# Designing a minibinder against an excisionase family protein

The target is an excisionase family DNA binding protein from Desulfurobacteriaceae.

Target sequence: MPKELFNVKVYSVKEIARLLGKSESTIRRYIYDGQLGAIQIGREYLIPESELFAFIKKNQTKPNIWR

Starting binder sequence: SDAEIDERLSRAFAMEVTLIQMPLYDARVAGERVSERDLRRLKRRARRAAREVIRRAKSERLRREIRRLLRRLIRKIDAAN

All structures and outcomes here are computed predictions about the interface, not measurements.

## Helix 1 and the target's helices

The first variant makes the change T18S in binder helix 1, where Thr18 rests against target Phe53. The predicted effect is strongly negative, and the starting design remains the baseline. The variant cannot be placed reliably on the target. Serine keeps threonine's hydroxyl but lacks its methyl group, which suggests that nonpolar contact matters here.

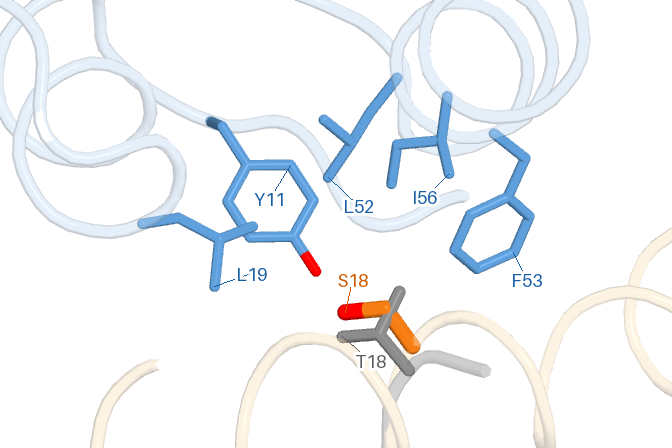
T18S is shown with the old side chain in gray, the new one in orange, and target residues, including Leu19, Leu52 and Phe53, in blue. Dashes in these pictures mark polar contacts in a single prediction; the discussion ignores those that don't recur across predictions.

S10W replaces a binder serine that hydrogen-bonds to target Arg18. This variant is predicted to bind better and becomes the baseline. Trp10 lies against Arg18, while binder Arg11 trades its packing on that residue for a hydrogen bond to its backbone and contacts with target Leu19 and Gly21. The gain may reflect both this rearrangement and the broad surface that an indole ring offers an arginine.

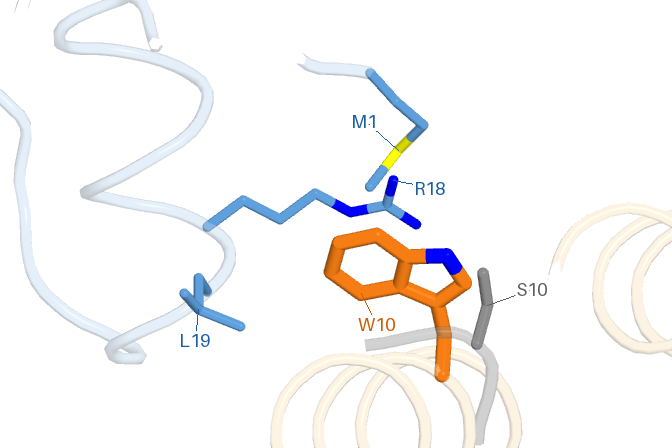
S10W is shown with target Met1, Arg18 and Leu19.

Binder Met15 touches target Leu19, Ile56 and Pro63, and M15H exchanges it for histidine. Predicted affinity falls sharply. No dependable binding arrangement emerges, perhaps because a rigid, polar ring cannot follow this nonpolar surface as flexible methionine does.

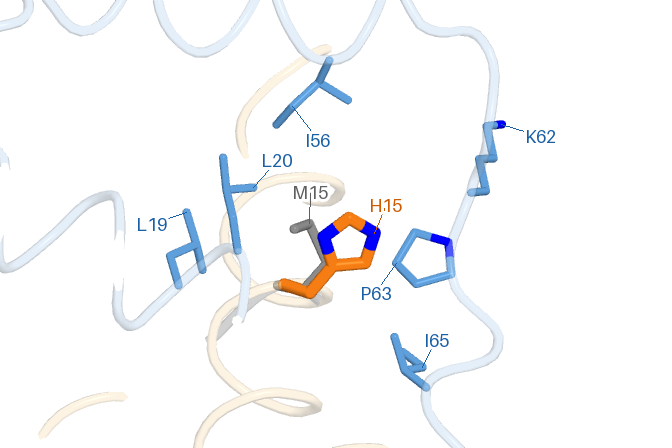
The M15H variant is laid onto the earlier design's pose, with target Leu19, Ile56, Pro63 and Ile65.

Q21R alters binder Gln21, which only grazes target Lys9, Glu49 and Phe53. The calculation favors the change, and it joins S10W in the baseline. Arg21 forms a salt bridge with Glu49 and lies against Lys9, while binder Ala49 loses contact with target Trp66. The new charge pair apparently outweighs any repulsion from the nearby lysine.

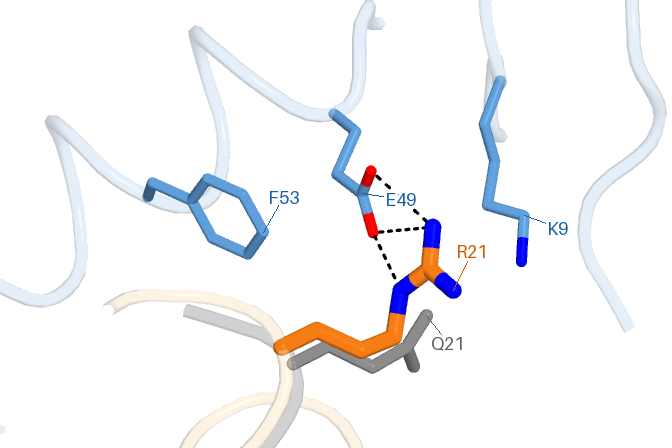
Q21R is shown with target Lys9, Glu49 and Phe53.

## Helix 3 and the target's N-terminus

In binder helix 3, L69Q replaces a leucine that touches target Met1. The variant comes out behind in the prediction. Gln69 makes no lasting contact with the target, although binder Ala49 regains target Trp66. Losing a hydrophobic contact is a plausible cause.

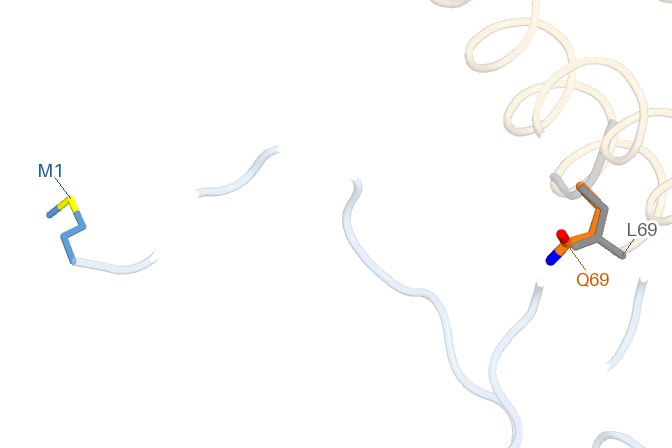
L69Q is shown with target Met1.

## Helices 1 and 2 along the target's nonpolar surface

Y25T shortens binder Tyr25, which lies against target Ser50 and Phe53. The variant is predicted to bind much worse. Thr25 still reaches Phe53 but not Ser50, and probably covers far less surface than the aromatic ring does.

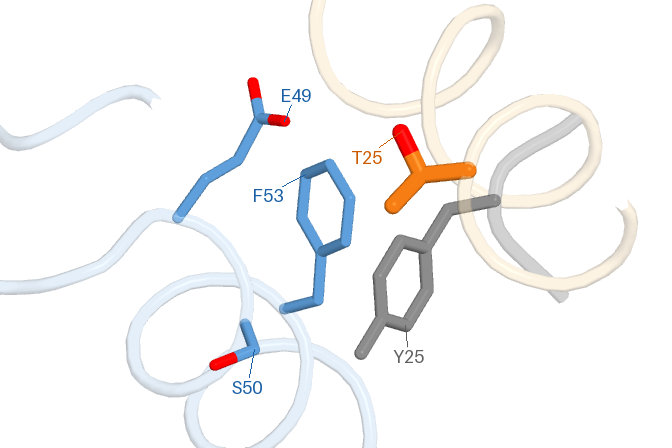
Y25T is shown with target Glu49, Ser50 and Phe53.

Binder Glu16 has no consistent partner on the target, and E16I makes this position hydrophobic. The predicted effect is negative. Ile16 meets target Ile65 and binder Leu19 meets target Pro63, while binder Glu52 leaves target Trp66. These contacts do not clearly explain the result, and they show that an added hydrophobic contact need not help.

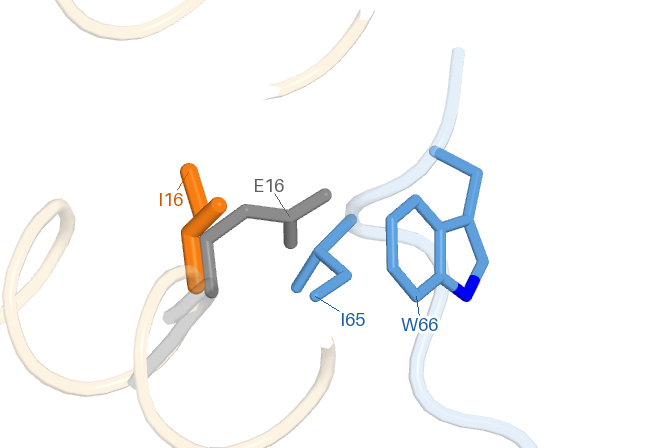
E16I is shown with target Ile65 and Trp66.

Y25S returns to the binder tyrosine that covers target Ser50 and Phe53. Predicted affinity falls, though less steeply than with threonine. Ser25 likewise retains only Phe53, so both variants probably suffer from losing the ring. Threonine may pay an extra price because branching at the beta carbon suits a helix poorly.

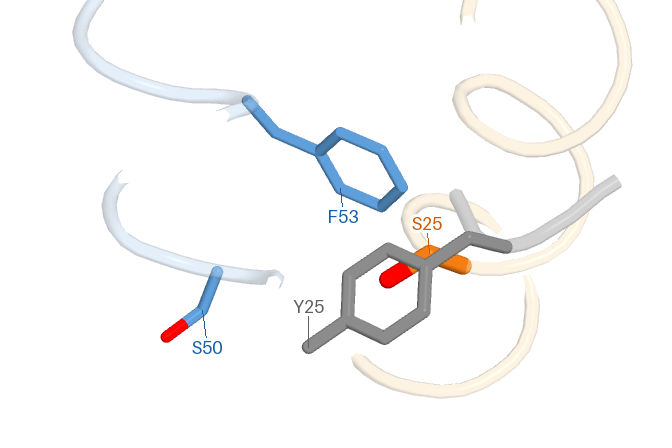
Y25S is shown with target Ser50 and Phe53.

A14V enlarges binder Ala14, which just brushes target Leu19. The calculation strongly disfavors it. Valine makes fuller contact with that leucine and binder Ala49 reaches target Trp66, but binder Met22 loses target Ile56. The extra bulk may prop the helix away from its preferred seat.

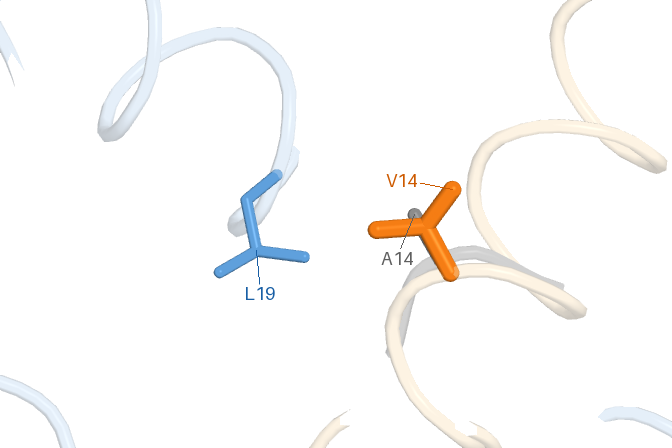
A14V is shown with target Leu19.

One variant combines T18Y and V53W. Binder Thr18 touches target Leu52 and Phe53 in the baseline, and binder Val53, in helix 2, touches target Trp66. The pair comes out far behind in the prediction.

Tyr18 hydrogen-bonds to target Tyr11 and contacts target Leu19, Leu52, Phe53 and Ile56. However, the binder shifts position, its Trp53 finds no stable partner, and its Glu52 loses Trp66. The tyrosine may be too large for its site, or the loss may lie in helix 2; the two changes cannot be judged separately.

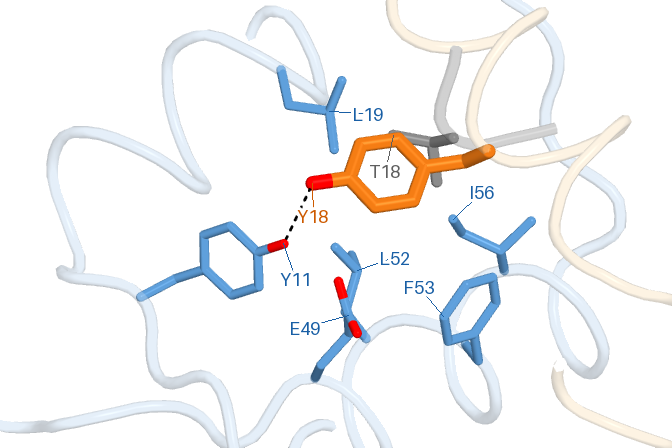
T18Y is shown with target Tyr11, Leu19, Leu52, Phe53 and Ile56.

E16F and M22A also come together. Binder Glu16 lacks a regular contact, whereas binder Met22 spans target Phe53, Ile56 and Lys57. Predicted affinity drops by a wide margin. Phe16 reaches target Trp66, which binder Glu52 loses, and Ala22 keeps only Phe53. Binder Met15 and Thr18 pick up Ile56, but this may not make up for the missing methionine. Replacing Glu16 could also contribute, given the result for E16I.

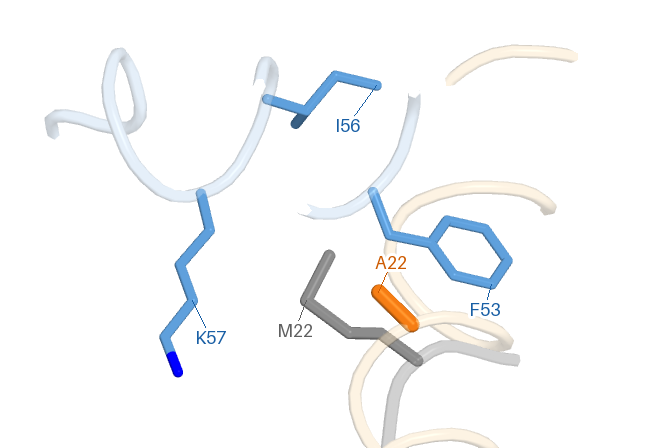
M22A is shown with target Phe53, Ile56 and Lys57.

The next variant pairs E7F with M15V. Binder Glu7 lies against target Arg18 and forms a salt bridge with it, while binder Met15 touches target Leu19 and Pro63. The predicted effect is strongly negative. The complex is too uncertain for new contacts to be read. Phenylalanine cannot form the salt bridge and valine lacks methionine's reach, so either change or both could be responsible.

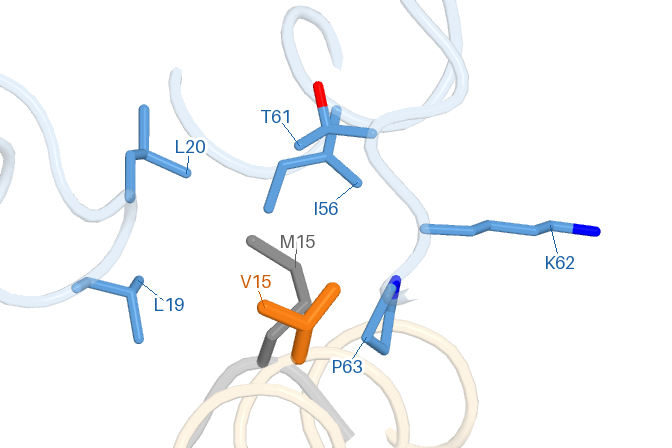
M15V is shown with target Leu19, Leu20, Ile56 and Pro63.

T18V and P23M both fall in binder helix 1, where Thr18 contacts target Leu52 and Phe53 and Pro23 has no persistent target contact. This variant comes out ahead in the prediction, and both changes enter the baseline. Val18 keeps threonine's partners and adds target Leu19, while Met23 reaches target Ile65. Elsewhere, binder Trp10, Leu19 and Asp38 gain target Leu19, Pro63 and Trp66, respectively, while binder Ala12 loses Ile65 and binder Glu52 loses Trp66.

Valine is about the size of threonine but wholly nonpolar, which should suit this site and agrees with the result for serine. Replacing proline may also make the helix more regular. Neither change is tested alone, so the credit belongs to the pair.

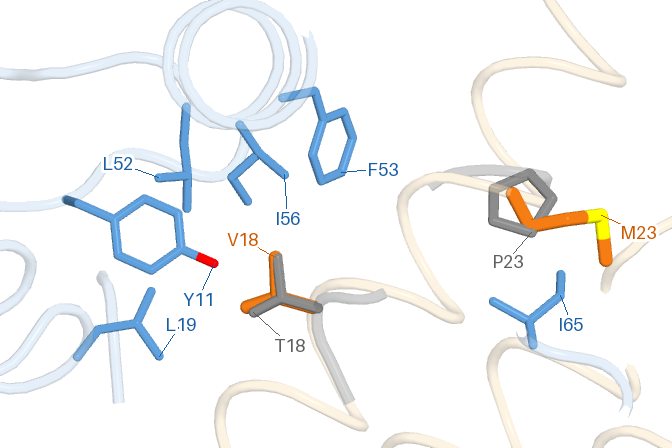
T18V and P23M are shown with target Leu19, Leu52, Phe53 and Ile65.

## The target's C-terminal loop and the neighboring nonpolar patch

A49K puts a lysine in binder helix 2, where Ala49 now has no sustained contact with the target. Predicted affinity is essentially unchanged, and the baseline keeps alanine. Lys49 finds no steady partner either, which probably explains why its added length and charge matter so little.

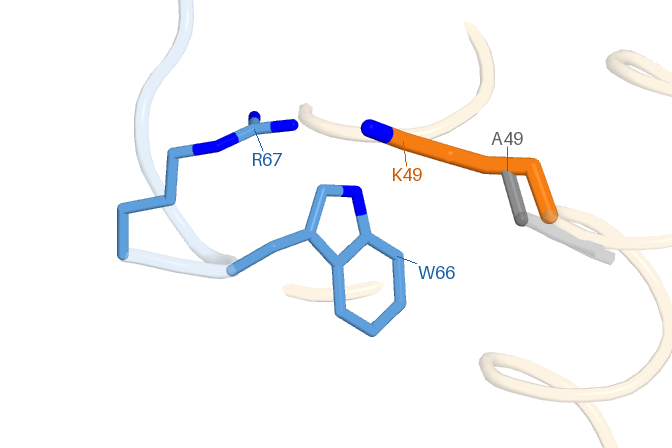
A49K is shown with target Trp66 and Arg67.

V18I and R45M are made together. Binder Val18 sits among target Leu19, Leu52 and Phe53. Binder Arg45 hydrogen-bonds to the backbone of target Asn64 and Ile65 and also leans on Ile65. The variant is predicted to bind worse.

Ile18 keeps valine's partners, but Met45 exchanges the hydrogen bonds for contact with target Trp66. Binder Leu19 gains Ile65, while binder Arg21, Met23 and Tyr25 lose their packing against target Lys9, Ile65 and Ser50, respectively. The cost may come from releasing the loop's backbone, from crowding at binder position 18, or from both.

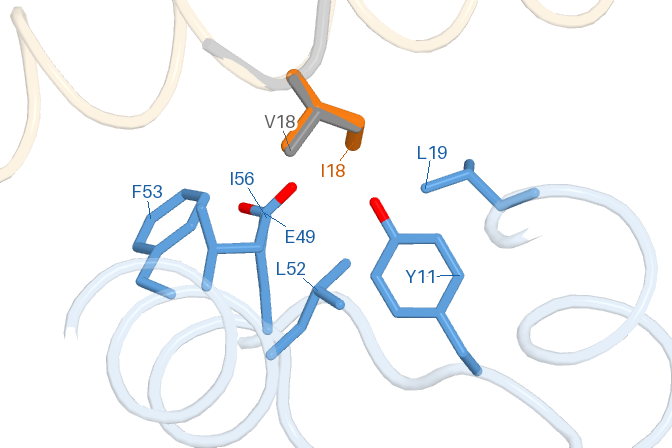
V18I is shown with target Tyr11, Leu19, Leu52 and Phe53.

L42V shortens binder Leu42, which rests on target Ile65 and Trp66. The predicted effect is about neutral, so the baseline retains leucine. Val42 no longer reliably reaches the loop, and binder Leu69 loses target Met1. The contacts do not explain why these losses cost so little, though they suggest that Leu42 is not a main anchor.

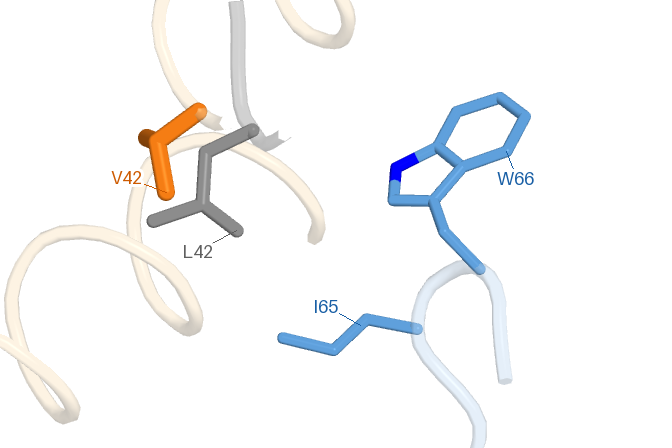
L42V is shown with target Ile65 and Trp66.

## The whole interface

The best design carries S10W, T18V, Q21R and P23M. It is predicted to bind far better than the starting design, and its interface is modelled with confidence.

Final binder sequence: SDAEIDERLWRAFAMEVVLIRMMLYDARVAGERVSERDLRRLKRRARRAAREVIRRAKSERLRREIRRLLRRLIRKIDAAN

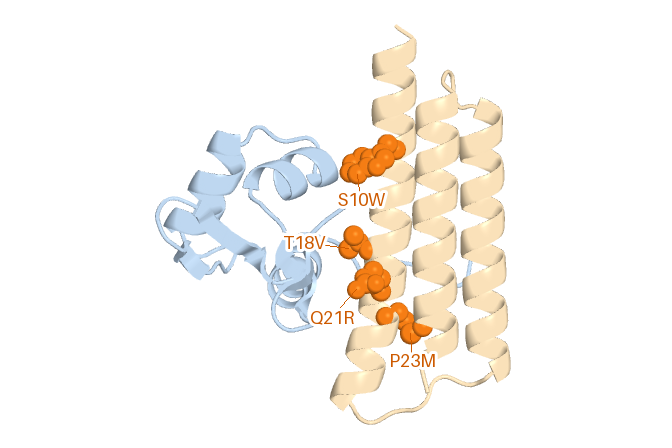
The final complex is shown with the target in pale blue, the binder in pale orange, and the side chains that differ from the start as orange spheres.

The predictions favor a binder whose first helix presents a closely fitted nonpolar face to target Leu19, Leu52, Phe53 and Ile56. On the binder, this means a small Ala14, flexible Met15 and Met22, and aromatic Tyr25. Compact Val18 is favored in combination with Met23, which reaches target Ile65.

Around that face, the calculation favors binder Trp10 against target Arg18 and binder Arg21 opposite target Glu49. The best design also retains salt bridges from binder Glu7 and Asp26 to target Arg18 and Lys57, hydrogen bonds from binder Arg45 to the target's C-terminal loop, and hydrophobic Leu69 in helix 3. Of these retained residues, only Leu69 is tested on its own. Binder positions 42 and 49 tolerate the changes tried.

The predictions argue against histidine at binder position 15, serine at 18, small side chains at 25, added bulk at 14, glutamine at 69 and a hydrophobic replacement for Glu16. Larger side chains at 18 and a shorter one at 22 also look unfavorable, although that evidence comes only from paired changes.